# A nanobody on the surface of a KH-domain protein

The surface this binder covers is made of part of a helix, a little of a strand and several loop segments. It belongs to a KH-domain RNA-binding protein from Euryarchaeota, possibly ribosomal protein-like.

Target sequence: MEKKRSDSGFHDLKPTIWIGKQGMSDTILDEIQNQIKVRKVIKVKWLSSVEIDPESVAAQSRTKLLQVRGRTMVLGDSKLYQ

Starting nanobody (VHH): EVQLVESGGGVVQPGGSLRLSCAASGFTISDYDMYWYRQAAGIERELIASILTDGFKLYVDSVKGRFTISRDNSENTMYLQMNSLRAEDTGLYYCAALKLLLGGGGTGVLMYWGQGTLVTVSS

Predicted starting complex, target first:
Amino acid sequence: MEKKRSDSGFHDLKPTIWIGKQGMSDTILDEIQNQIKVRKVIKVKWLSSVEIDPESVAAQSRTKLLQVRGRTMVLGDSKLYQ
Amino acid sequence: EVQLVESGGGVVQPGGSLRLSCAASGFTISDYDMYWYRQAAGIERELIASILTDGFKLYVDSVKGRFTISRDNSENTMYLQMNSLRAEDTGLYYCAALKLLLGGGGTGVLMYWGQGTLVTVSS
């Protein structure tokens, strides 16, 4: 089954993690994992000058990629989202 | 003092409905992510629904379409409307309030729990 990349249900979800000019780091991966543990779904935003591969971020953080829109991605707990 | 008090649990037949309430005191629920968890005997407490500060709602697959989370900020109360109840919905239902403490290069978490209200679905 093809994975859907957009869902209007995430429009109201505000970003809580920002990826700055230094790009991805172990600190950002740790923060993603910590927030997912308690919140179950999060939105991550990054600067327009930074190249981010959302599929790679989801894989490295062991989360489910639920949406990519512009410079944002929604990640979900892998146990809740299949 | 911060307190969450669940109510509305009871015994109901399969296919029936219940509405759970979570009354909060000592804080304003609109400032917190609010959650419903349930715990069946011998099983870890599991998340079933959430309503975040920005209004975003999340449901686990097992309750989607049957359960509706909501809040009434004027009553400082969160609700869970449970329809089409099944035997596997039996358990102790807890509400929880969570606030992310953002800043300082890390995330802190402030979380409060209620004592739970029992829901029994039996024929």

All structures and binding changes here are computed, not measured, and reflect how a structure prediction rates each variant's interface. Numbering runs sequentially along each chain and follows no antibody scheme. Target residues are always identified as such; all others are the binder's.

Each trial mutates the parent, meaning the best design so far. The first parent is the starting nanobody, which cannot be placed reliably on the target.

## The CDR2 and CDR3 binding loops

Problem 1. What verdict would you give D54->E, in CDR2, for binding the target?

Solution. Favourable; predicted binding goes up, and this variant becomes the parent. A defined pose appears, with E54 resting against target L13 and K14, hydrogen-bonding to the latter's backbone and forming a salt bridge with target R39. The charge is unchanged, so glutamate's extra methylene probably supplies the necessary reach.

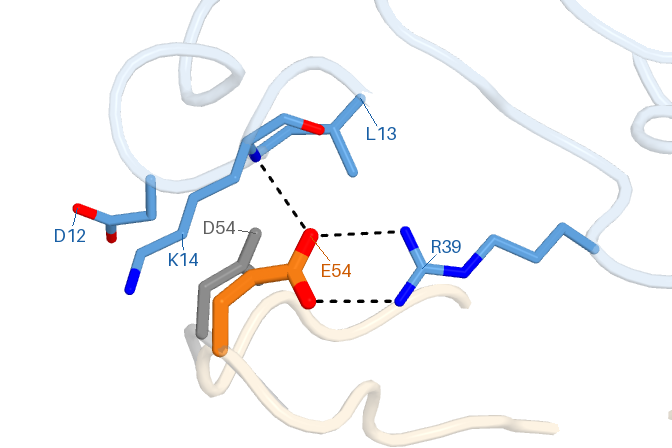
D54->E, with the old side chain in gray, the new one in orange and target D12, L13, K14 and R39 in blue. Here and below, any dashes link polar atoms that lie close in one sampled model; some don't hold up in repeat predictions, and the text doesn't count them.

Problem 2. Do F56->W in CDR2 and L100->Y in CDR3 together reduce binding?

Solution. Yes, predicted binding drops sharply, and the parent stays. F56 lies against target G9, F10, L13 and V41, and L100 against target R39. With both enlarged, no dependable pose remains. Crowding is plausible, but this trial cannot separate the mutations.

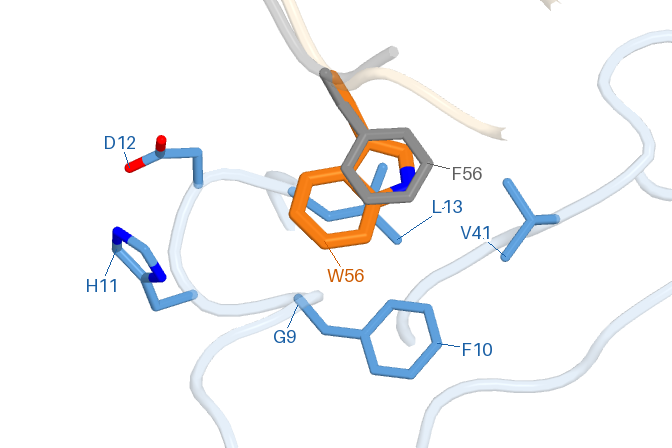
F56->W beside target G9, F10, L13 and V41.

Problem 3. You need a binder at least as good as the parent. Does L58->M, in CDR2, clear that bar?

Solution. Yes, it roughly matches the parent in the prediction, without replacing it. Methionine keeps leucine's contacts with target L80 and Y81 but loses target V41. Elsewhere, E54 gains target D12, L102 gains target T16, and F56 loses target L13. The site seems to tolerate another similarly sized hydrophobic residue.

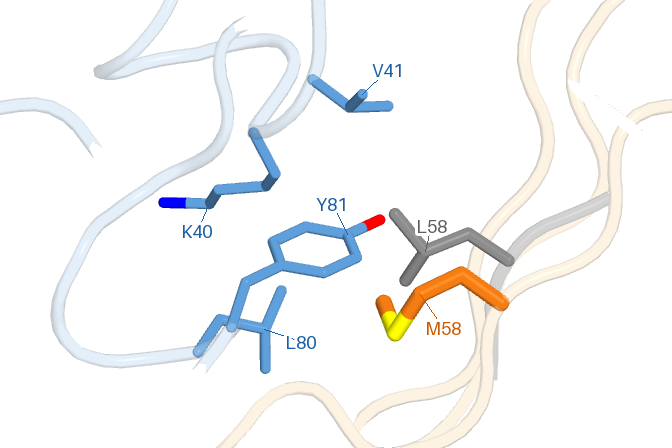
L58->M among target K40, V41, L80 and Y81.

Problem 4. Does L100->Y alone make the binder less effective?

Solution. Yes, it is predicted to be far less effective and is discarded. Leucine leans on target R39, whereas the tyrosine variant has no trustworthy placement, perhaps because its rigid ring fits poorly. This mutation could account for the loss in trial 2, leaving the effect of F56->W unknown.

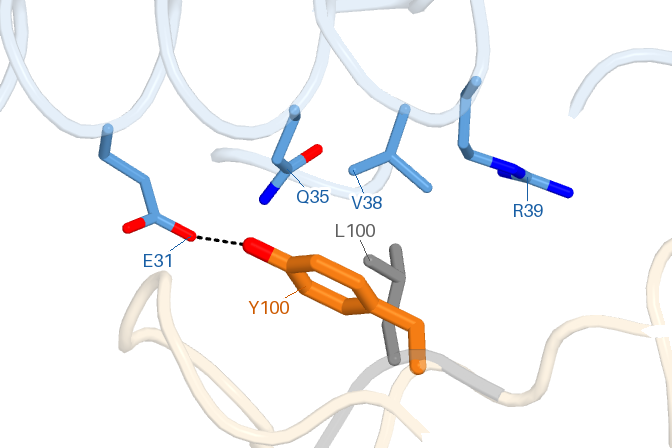
L100->Y near target E31, Q35, V38 and R39.

Problem 5. Where does the F56->D variant land relative to the parent?

Solution. Far below it in predicted binding, so F56 stays. Without the ring that covers target G9, F10, L13 and V41, the pose becomes uncertain. A short, charged aspartate is probably ill suited to this largely nonpolar patch.

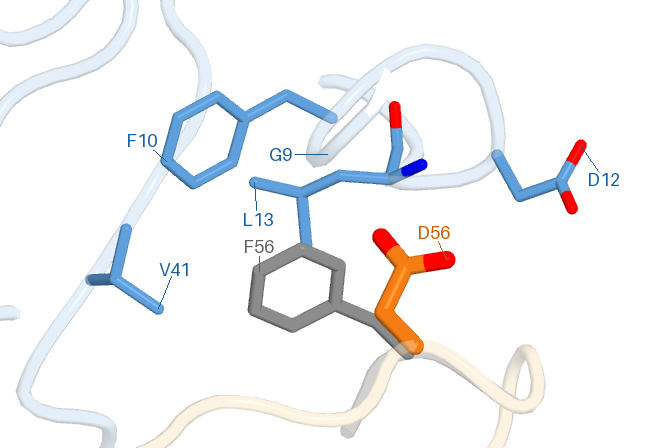
F56->D with target G9, F10, L13 and V41.

Problem 6. Take a moment: how does E54->I compare with the parent in affinity?

Solution. Its predicted affinity falls short, and E54 stays. Isoleucine's side chain can supply neither the hydrogen bond to target K14 nor the salt bridge to target R39, and no reliable pose emerges. Hydrophobic contact seems a poor substitute for these polar links.

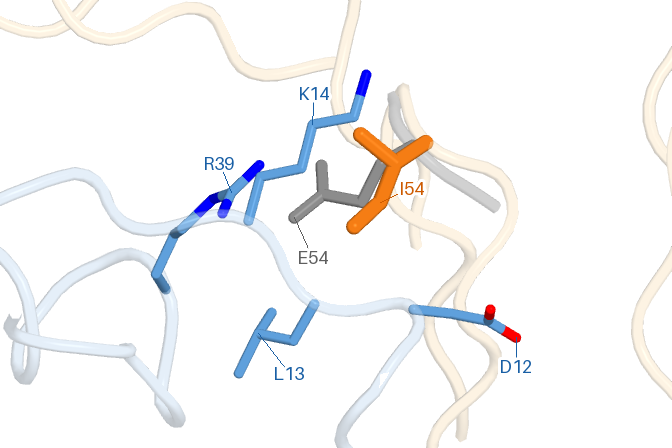
E54->I, laid onto the parent's pose, with target L13, K14 and R39.

Problem 7. What is your verdict on L58->D?

Solution. Strongly unfavourable; predicted binding goes down, and the mutation is dropped. Leucine nestles against target V41, L80 and Y81, while aspartate leaves the binder without a clear placement. Since methionine is tolerated, the likely trouble is burying a charge among hydrophobic neighbours.

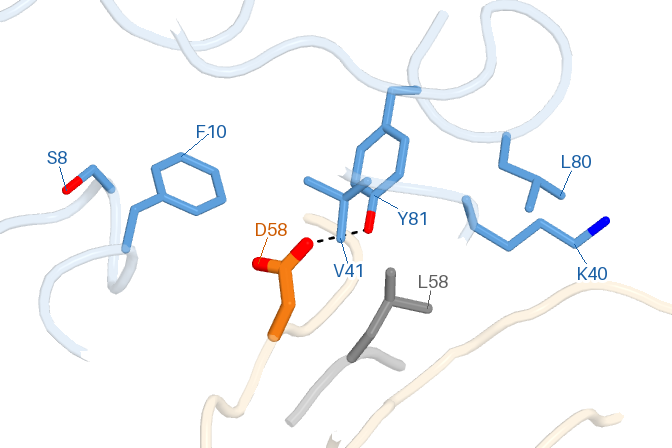
L58->D near target F10, V41, L80 and Y81.

## Around the target helix

Problem 8. Does D33->Q, in CDR1, reduce binding to the target?

Solution. Yes, it greatly reduces modelled binding, so D33 remains. Aspartate forms a salt bridge with target R39, which neutral glutamine cannot reproduce, and the pose loses definition. This suggests that the arginine is best met by both D33 and E54, although glutamine's greater length may also matter.

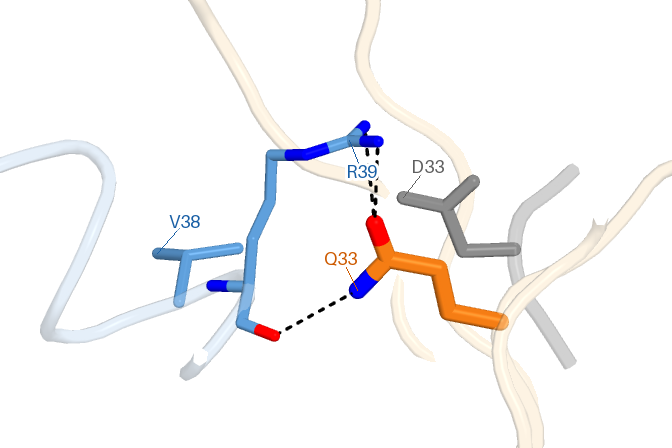
D33->Q beside target V38 and R39.

Problem 9. Does L52->F, in CDR2, give a binder at least as good as the parent?

Solution. Yes, it far surpasses the parent in predicted binding and takes its place. Leucine touches only target R39, whereas phenylalanine also reaches target L13 and V41. L58 loses contact with target Y81, but the broader ring probably more than compensates by filling nonpolar space beside the arginine.

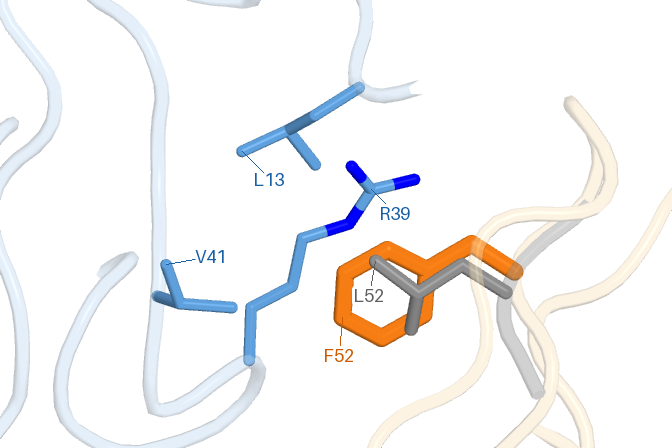
L52->F with target L13, R39 and V41.

Problem 10. On this new parent, does L100->Y make the binder less effective?

Solution. Yes, it is again predicted to be less effective and is not kept. Leucine now contacts target T16, Q35 and R39, of which tyrosine retains only the glutamine. A pose survives this time, perhaps steadied by F52, but leucine still appears to fit better.

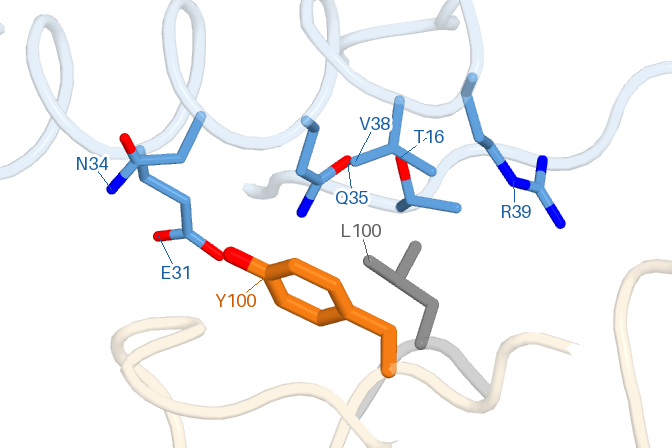
L100->Y near target T16, Q35, V38 and R39.

Problem 11. Where does a variant with T53->E in CDR2 and L101->G in CDR3 land relative to the parent?

Solution. Above it in predicted binding, and both mutations are carried forward. Position 53 only grazes target R39 before and after, and position 101 has no lasting target contact either way. Elsewhere, Y35 gains contact with target V38. Added negative charge or a more flexible CDR3 might help, but the contacts give no clear explanation, and neither mutation can be credited alone.

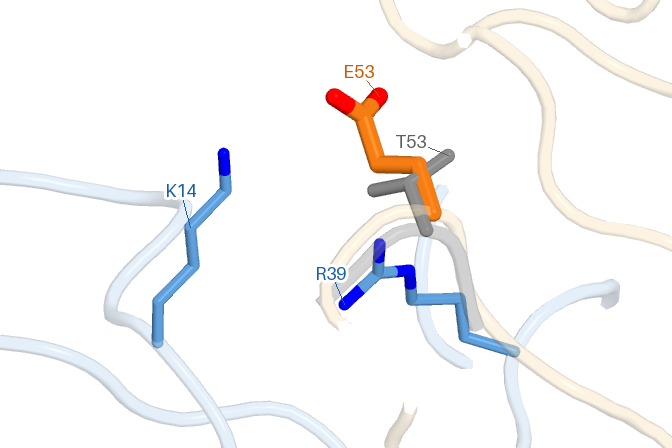
T53->E with target K14 and R39.

Problem 12. How would you expect F52->L with E54->D to compare with the parent in affinity?

Solution. The pair falls far short in the prediction and is rejected. These reversions remove the ring lying against target L13, R39 and V41 and shorten the acid that reaches target K14 and R39. The binder no longer settles convincingly, so E53 and G101 apparently cannot make up for the combined loss.

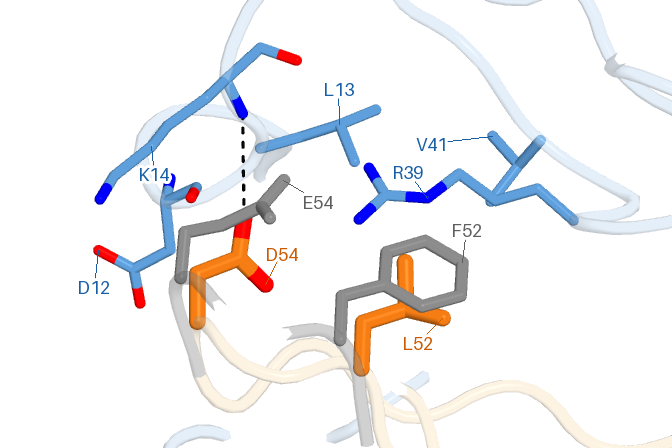
F52->L and E54->D with target L13, K14, R39 and V41.

Problem 13. What verdict would you give L100->T together with M111->F, both in CDR3?

Solution. Very unfavourable; computed binding goes down steeply, and the parent stands. L100 contacts target T16, Q35 and R39, and M111 contacts target V38, but neither replacement stays in touch with the target. Threonine may be too short, or phenylalanine too rigid; their effects are not separated.

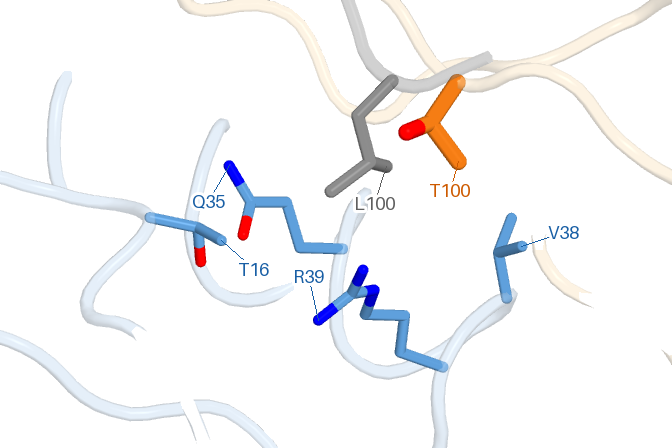
L100->T beside target T16, Q35, V38 and R39.

Problem 14. Does E54->N reduce binding?

Solution. Yes, by a wide predicted margin, so glutamate is retained. The links to target K14 and R39 give way to an unresolved pose. Asparagine can form hydrogen bonds, but it is shorter and uncharged. Taken with the aspartate and isoleucine results, this suggests that position 54 needs both reach and negative charge.

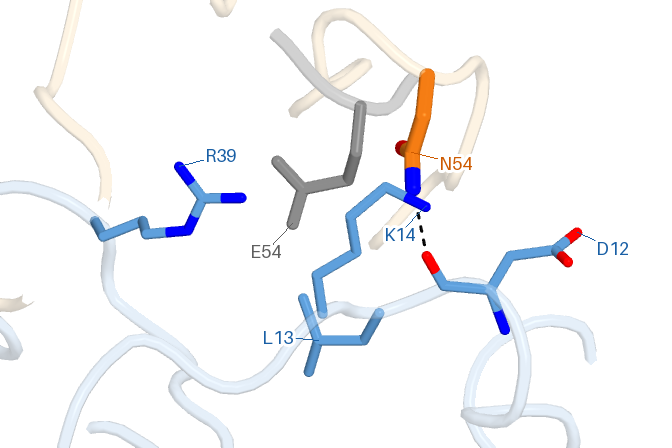
E54->N with target D12, L13, K14 and R39.

## The glycine stretch of CDR3

Problem 15. With the parent as your bar, does G105->K clear it?

Solution. Yes, predicted binding is about equal, though the parent is kept. Glycine brushes target N34, while lysine only skims target E31. The charges are complementary, but such a marginal contact probably contributes little.

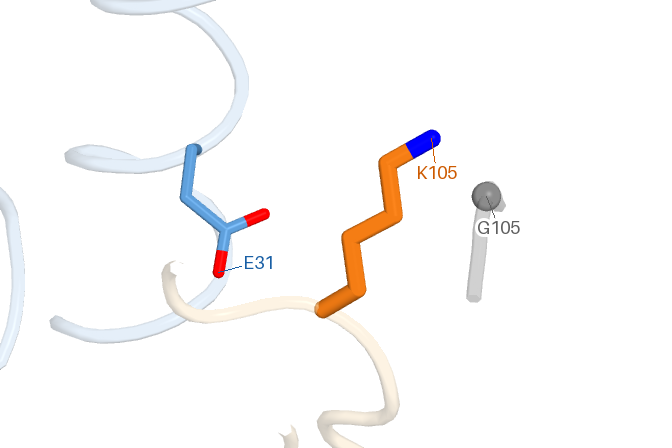
G105->K near target E31, with the parent laid onto the new pose.

Problem 16. Does G105->R make the binder less effective?

Solution. No, it is predicted to be about equally effective, and the parent is unchanged. Arginine likewise trades a faint contact with target N34 for one with target E31. Position 105 seems to lie at the rim, where a long positive side chain makes little difference.

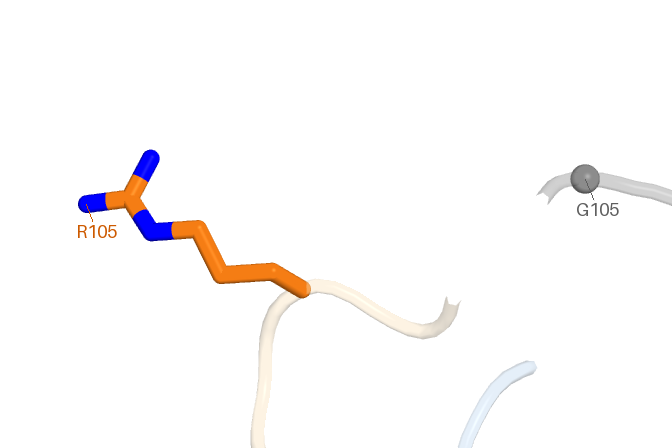
G105->R, with the parent laid onto the new pose and no target residue close enough to draw.

## The acidic side chains of CDR1 and CDR2

Problem 17. Where does D33->E combined with E54->D land relative to the parent?

Solution. Far below it in expected binding, and neither mutation is kept. In the parent, both acids pair with target R39, and E54 also hydrogen-bonds to target K14. Swapping their lengths preserves charge yet leaves no credible pose, which suggests that geometry matters. Because D54 already fares poorly in the starting design, D33->E cannot be judged separately.

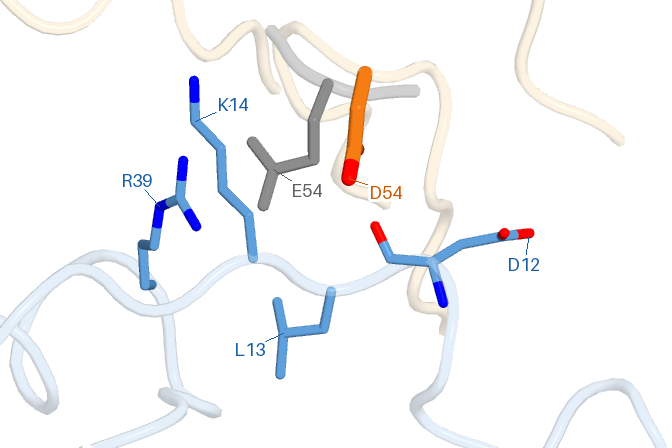
E54->D, laid onto the parent's pose, with target L13, K14 and R39.

## The whole interface

The best design overall comes from trial 11 and carries L52->F, T53->E, D54->E and L101->G. Its interface is confidently modelled, and its predicted binding is far better than the starting nanobody's.

Final sequence: EVQLVESGGGVVQPGGSLRLSCAASGFTISDYDMYWYRQAAGIERELIASIFEEGFKLYVDSVKGRFTISRDNSENTMYLQMNSLRAEDTGLYYCAALKLGLGGGGTGVLMYWGQGTLVTVSS

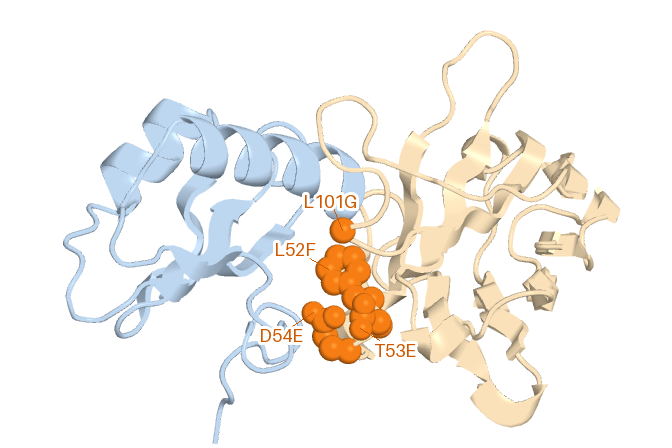
The final complex, with the target in pale blue, the binder in pale orange and side chains that differ from the start as orange spheres.

The predictions favour a binder that meets target R39 with acids: aspartate at 33 and glutamate at 54, which also reaches the backbone of target K14. Beside them, they favour phenylalanines at 52 and 56 over target L13 and V41, and leucine or methionine at 58 against target L80 and Y81.

In CDR3, leucine is the preferred residue among those tried at 100, where it contacts target T16, Q35 and R39. Y35, L98 and M111 surround target V38, while framework L47 and V60 touch target K40 and L80 respectively, though no trial tests these five individually.

The changes to avoid, according to the predictions, are neutralising either acid, shortening E54, putting aspartate at 56 or 58, and placing tyrosine at 100. Positive charge at 105 is tolerated but offers no predicted gain.